# Shaping a nanobody against PHLDB1

An aspartate projects from a helix of human Pleckstrin homology-like domain family B member 1 (PHLDB1), and two loops of a nanobody converge on it with hydrogen bonds. Beside it lie a hydrophobic patch and a strand whose edge pairs with the nanobody's third loop. All structures and outcomes here are computed predictions, and real binding may differ.

Target sequence: SKVCRGYLVKMGGKIKSWKKRWFVFDRLKRTLSYYVDKHETKLKGVIYFQAIEEVYYDHLRSAAKKRFFRFTMVTESPNPALTFCVKTHDRLYYMVAPSAEAMRIWMDVIVTGAE

Starting nanobody: EVQLVESGGGLVQPGGSLRLSCAASGFDFDFYWMSWVRQAPGKGLEWIGRIYSSGSTNYNPSLKSLVTISRDNSKNTLYLQMNSLRAEDTATYYCARDIKFNMNPKTGETTWYMDVWGQGTTVTVSS

Structure prediction before any mutation:
């Protein structure tokens, strides 16, 4: 599809807390933008397709190392099974989808946009 | 436990067709990107193609005219249809679950990481 819109929960950039944002994927503009809410009046950020370096399922990223981990300041996703990650040149975005169906749609459109 | 099992391999004559199946179990199949990969005797791995959860596909350009990947989410099964087979298509064919996309920002080269692989099914193309 050319455009995909919906709410995702993401980890904030400055203030490290989980925030609900309205995401807009636009294949023609080659951007993944996010706003405060669905009215799209206050832009919070833009991810350009060419900046995307990685897209992956969060719950599978660290399956291999739990041996030496002790963390209290790492903010765990409120729902790891529905969390996917988009890494850009300067930031790792953690995004939590509202459902499994939403997650597969968002991962599909983002990765095919970045490819 | 997460498992992929390929089937449908065998002996086929040049010019023939064959459909391979990959039965998935232990995970929510329709949620994941899936690939077919093959390995000819004595050679390295060659990626054939990928199918996304929507059903759209991306193929190795050198094989695109010979293969079709499909999935039946109601049966947790991935398929590879191969046509006009040649001797060089003799290989072990694997299905694999893709979990991570990566792009090298300097070269634009893409790579994919696959965490679960089947045991493979062998296709021999011989007169």
């Amino acid at each position: 599809s050319k455009v995909c819109r919906g709410y995702l929960v993401k980890m904030g950039g400055k203030i490290k807390s989980w925030k609900k944002r309205w995401f807009v994927f636009d294949r023609l503009k080659r951007t993944l933008s996010y706003y405060v809410d669905k009215h799209e009046t206050k832009l919070k950020g833009v991810i350009y397709f060419q900046a995307i370096e990685e897209v992956y399922y969060d719950h599978l990223r660290s399956a291999a190392k739990k041996r030496f981990f002790r963390f209290t300041m790492v903010t765990e996703s409120p729902n790891p099974a529905l969390t996917f990650c988009v890494k850009t040149h300067d930031r790792l975005y953690y995004m939590v989808a509202p459902s499994a169906e939403a997650m597969r749609i968002w991962m599909d459109v983002i990765v095919t946009g970045a490819e | 436990e997460v498992q992929l099992v390929e089937s449908g391999g065998g002996l086929v004559q040049p010019g023939g067709s064959l459909r391979l199946s990959c039965a998935a179990s232990g995970f929510d199949f329709d949620f994941y990107w899936m690939s077919w990969v093959r390995q000819a005797p004595g050679k390295g791995l060659e990626w054939i193609g990928r199918i996304y959860s929507s059903g759209s596909t991306n193929y190795n350009p050198s094989l695109k005219s010979l293969v079709t990947i499909s999935r039946d989410n109601s049966k947790n099964t991935l398929y590879l249809q191969m046509n006009s087979l040649r001797a060089e298509d003799t290989a072990t064919y694997y299905c694999a679950r893709d979990i991570k996309f990566n792009m090298n920002p300097k070269t634009g080269e893409t790579t994919w990481y696959m965490d679960v692989w089947g045991q493979g099914t062998t296709v021999t193309v011989s007169s």

Numbering runs sequentially along each chain and follows no antibody scheme. The aspartate is target D108, the patch includes target M107 and V111, and the strand spans target E53 to Y57. Each mutant is made from the running best and compared with it.

## Aromatic rings between helix and strand

W33->F edits a binder CDR1 tryptophan that rests against target Y57, M107 and V111, with a hydrogen bond to D108 and another from its backbone to Y57. The mutant probably ranks lower, and W33 stays. Phenylalanine touches target M107, D108 and V111, but loses Y57 and both bonds. The larger indole, with its NH donor, seems better able to bridge helix and strand.

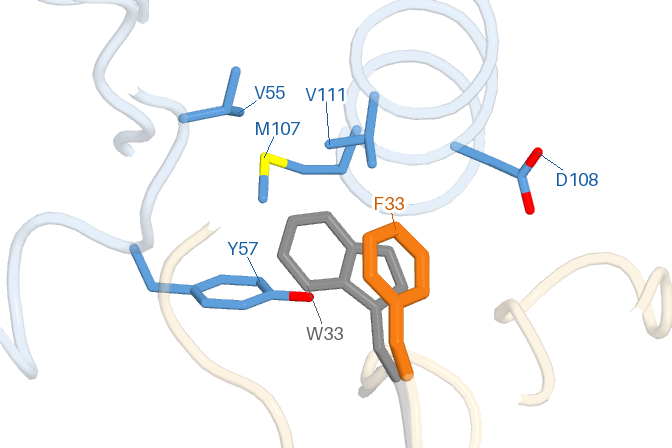
Binder W33->F, with the old side chain gray, the new one orange, and target V55, Y57, M107, D108 and V111 blue. These views use one predicted model apiece and draw its polar contacts as dashes; the text follows the consensus of the predictions, so the two can differ.

In CDR3, F101->M replaces a ring nestled among target V55, V111, A114 and E115, at a position whose backbone pairs with V55. Predicted affinity is about unchanged, so the start remains the running best. Methionine keeps the backbone bond without the ring's contacts, suggesting that strand pairing matters more here than the ring does.

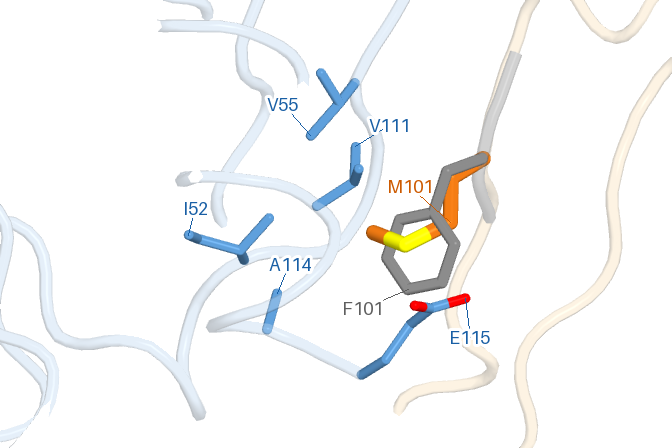
Binder F101->M near target V55, V111, A114 and E115.

## The helix face and the loop beyond the strand

S54->R lengthens a CDR2 residue whose contact with the target is a backbone hydrogen bond to D108. Predicted affinity rises, and this mutant becomes the running best. Arginine preserves that bond and also lies against target R104 and I105. Its reach may help by covering helix surface that serine leaves open.

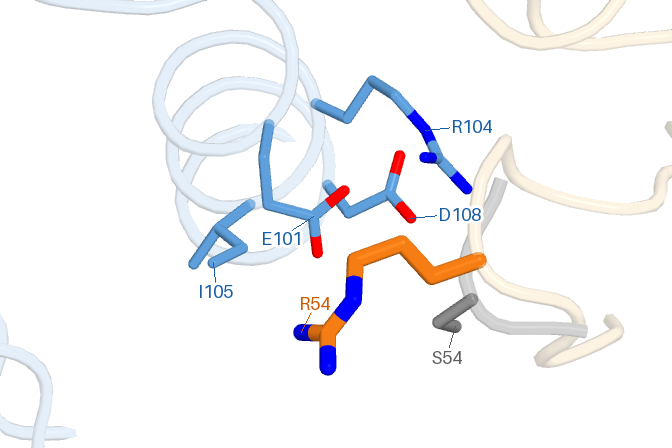
Binder S54->R beside target E101, R104, I105 and D108.

At the base of CDR3, R97->T shortens an arginine that only grazes target H59. The edit is predicted to be tolerated, with no clear gain, and is not kept. Threonine makes no lasting contact with the target, so this position probably contributes little directly.

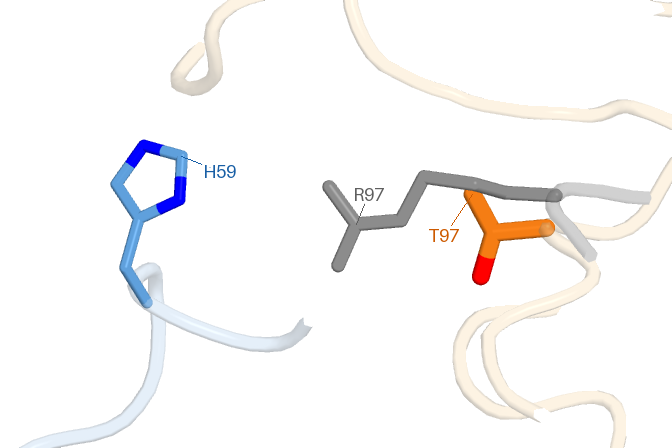
Binder R97->T with target H59.

I99->F enlarges a CDR3 residue that pairs backbone to backbone with target Y57 and touches H59 and L60. The modelled interface probably deteriorates, leaving I99 in place. Phenylalanine retains the pairing and target H59 but loses L60. A compact, branched side chain may fit this loop better than a broad ring.

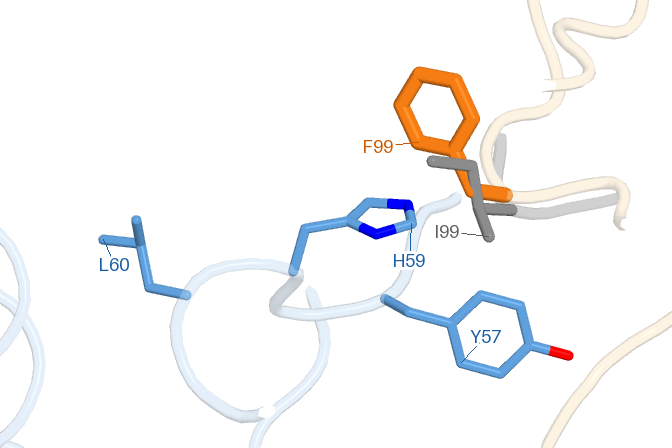
Binder I99->F alongside target Y57, H59 and L60.

## CDR1 around target Y57

F31->L removes a binder ring that contacts target L82, A100 and M103, while the residue's backbone bonds to Y57. This mutant ranks higher, and L31 is carried forward. Leucine keeps the backbone bond and the contact with target M103, and neighboring binder D30 now meets target R104. Since leucine itself touches less, the contacts offer no simple explanation, though a smaller side chain may let the loop settle more comfortably.

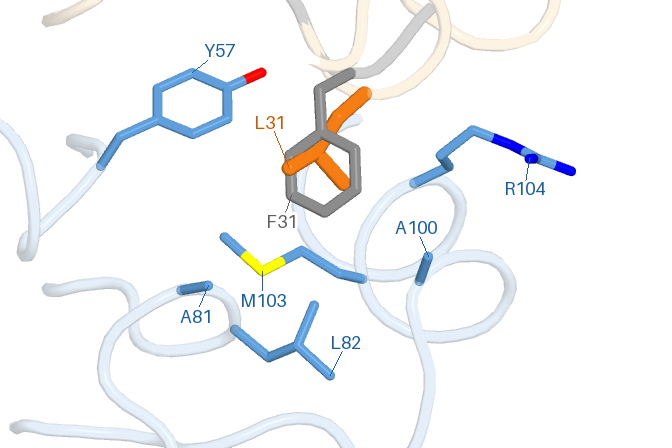
Binder F31->L among target Y57, L82, A100, M103 and R104.

Next door, Y32->W replaces a tyrosine that leans on target Y57, H59 and L60 and hydrogen-bonds to H59. The ranking hardly moves, and the running best keeps Y32. Tryptophan still meets target Y57 and H59, without the hydrogen bond or L60. Either aromatic side chain appears to cover this spot adequately.

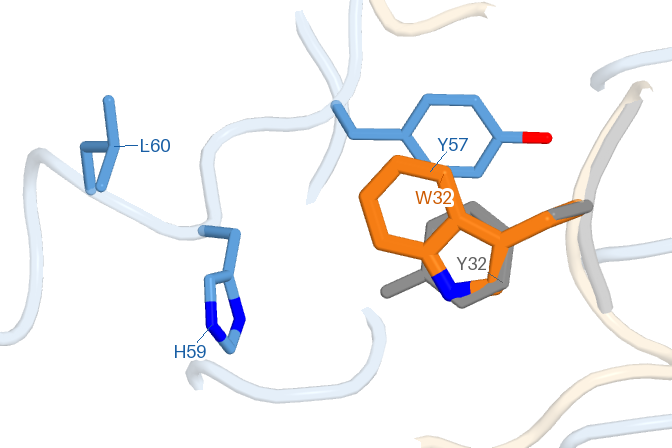
Binder Y32->W facing target Y57, H59 and L60.

## CDR3 along the strand edge

K100->N takes the charge from a binder lysine that lies across target E54 and Y56 and forms a salt bridge with E54. Predicted affinity holds about level, and the edit is left behind. Asparagine stays against target Y56 and gains a hydrogen bond to R61. The salt bridge therefore looks replaceable, perhaps because the new bond compensates.

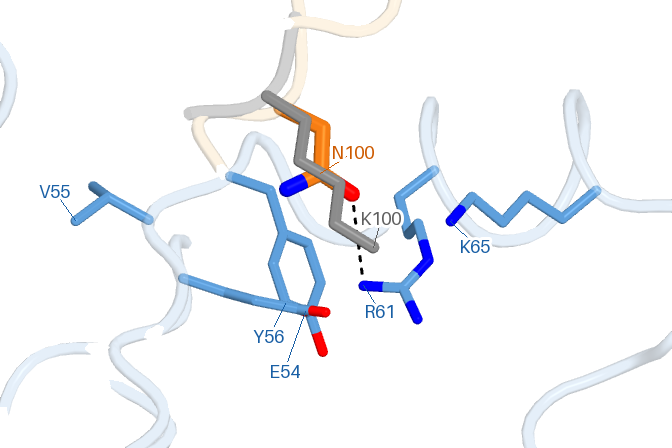
Binder K100->N with target E54, Y56 and R61.

M103->K edits the binder's own M103, which pairs with target E53 through the backbone. The change is predicted to be advantageous and joins the running best. Lysine maintains the pairing and adds hydrogen bonds to the backbones of target F49 and A114. Its flexible chain ends in an amino group well suited to carbonyl oxygens, and tying these two helical segments to CDR3 plausibly explains the gain.

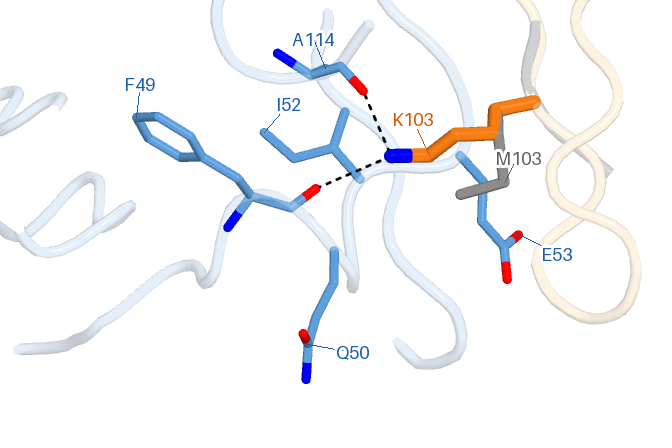
Binder M103->K near target F49, Q50, E53 and A114.

## Along the helix from R104 to E115

R54->Q neutralizes the CDR2 arginine, which at this stage touches target R104 and I105 and holds D108 by both a backbone bond and a salt bridge. The mutant ranks about the same, so R54 remains. Glutamine lies against all three target residues and keeps the backbone bond. Positive charge thus seems unnecessary at this position.

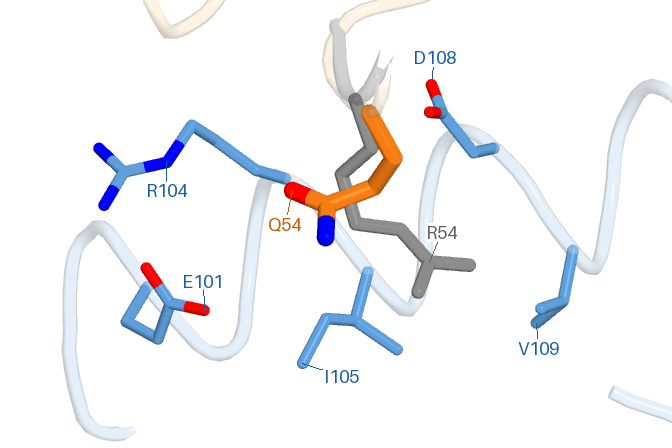
Binder R54->Q beside target R104, I105 and D108.

In CDR3, W112->H shrinks a ring system that covers target V111 and E115. The modelled interface is about as good as before, and W112 is retained. Histidine gives up that surface contact and hydrogen-bonds to target E115, apparently an even trade.

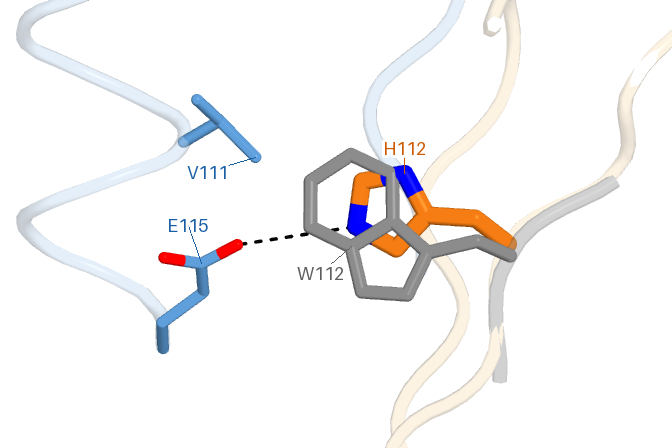
Binder W112->H next to target V111 and E115.

S53->T adds a methyl group to a CDR2 serine that touches target R104 and bonds to D108 through both backbone and side chain. Predicted affinity rises slightly, enough to make this the running best. Threonine keeps those interactions, fits against target D108 and adds hydrogen bonds with R104. Its branch may steady the loop while leaving the hydroxyl available to the aspartate.

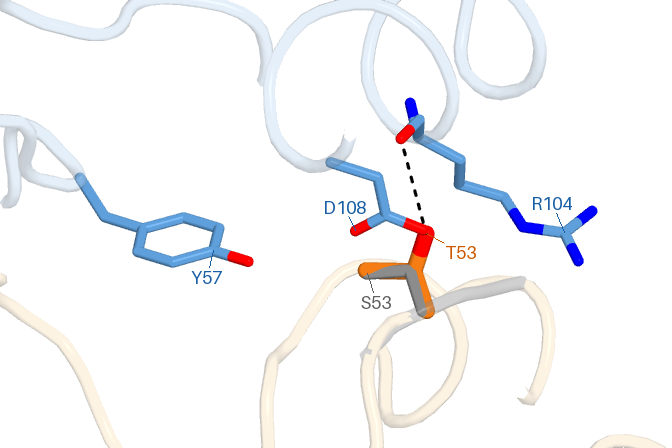
Binder S53->T with target Y57, R104 and D108.

## Facing the target's acidic E54 and D108

K100->Y puts a ring in place of the binder lysine that contacts target Y56 and forms a salt bridge with E54. The edit is predicted to be damaging, and K100 stays. Tyrosine hydrogen-bonds to target E54 and touches E54, Y56 and L60, while binder N102 loses its bond to E54. Lost charge alone is an unlikely cause, since asparagine is tolerated here. The bulky ring may instead disturb how CDR3 sits along the strand.

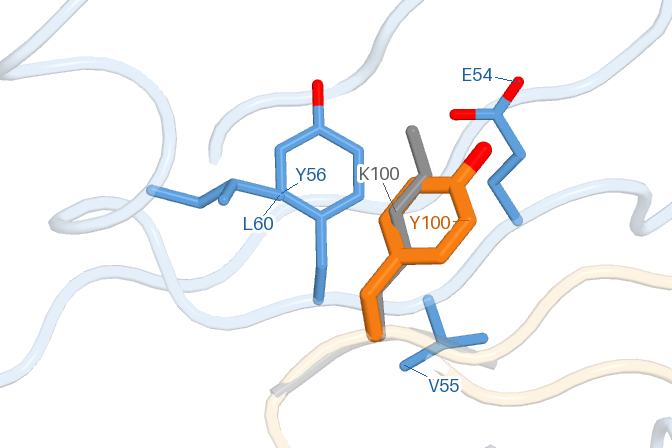
Binder K100->Y among target E54, V55, Y56 and L60.

R54->Q returns, now with binder T53 beside it, again replacing an arginine that touches target R104 and I105 and has a backbone bond and salt bridge to D108. Predicted affinity shows little change, and the running best keeps R54. This time glutamine retains only the backbone bond, while binder D30 gains a salt bridge to target R104. That may compensate, but the contacts do not fully explain why arginine outranks serine yet only matches glutamine.

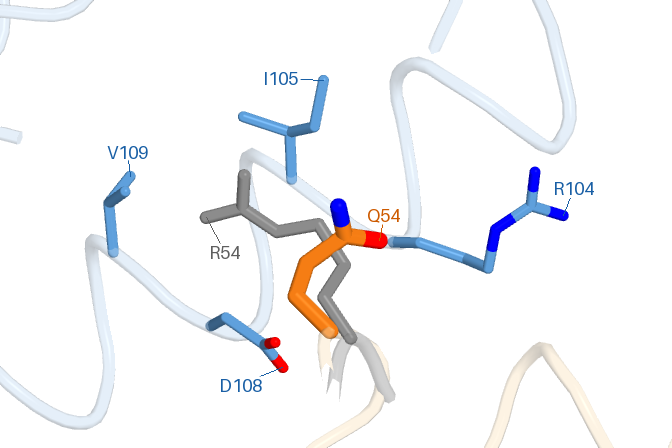
Binder R54->Q in the T53 background, with target R104, I105, D108 and V109.

## The interface as a whole

The overall best design carries F31->L, S53->T, S54->R and M103->K. It ranks far higher than the start, and its interface is predicted with confidence.

Final nanobody: EVQLVESGGGLVQPGGSLRLSCAASGFDFDLYWMSWVRQAPGKGLEWIGRIYTRGSTNYNPSLKSLVTISRDNSKNTLYLQMNSLRAEDTATYYCARDIKFNKNPKTGETTWYMDVWGQGTTVTVSS

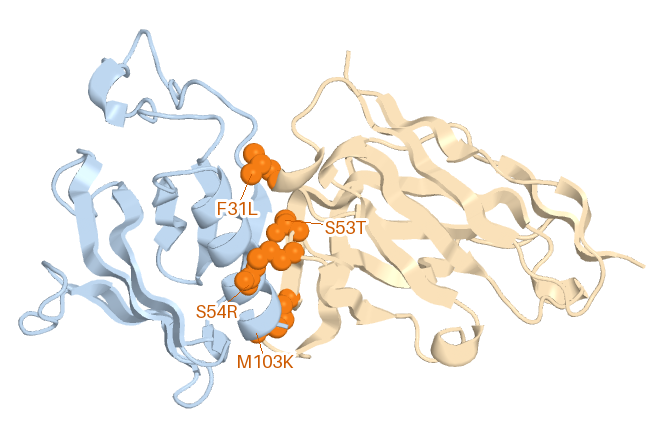
The final complex, with the target pale blue, the binder pale orange and side chains that differ from the start as orange spheres.

The predictions favor a binder that holds helix and strand together. On the helix, binder W33, T53 and R54 surround target D108 with hydrogen bonds. Position 33 probably prefers tryptophan, which also covers the hydrophobic patch. Position 53 slightly favors threonine over serine, and position 54 suits a long polar side chain, charged or neutral. Nearby, leucine is favored over phenylalanine at binder position 31.

Along the strand, binder positions 99, 101 and 103 pair with the backbones of target Y57, V55 and E53, and lysine at 103 reaches further backbone oxygens. The predictions leave some freedom elsewhere in the binder, accepting tryptophan at 32, threonine at 97, asparagine at 100, methionine at 101 and histidine at 112, each on its own. They disfavor added aromatic bulk beside the strand: tyrosine at 100 and, less certainly, phenylalanine at 99.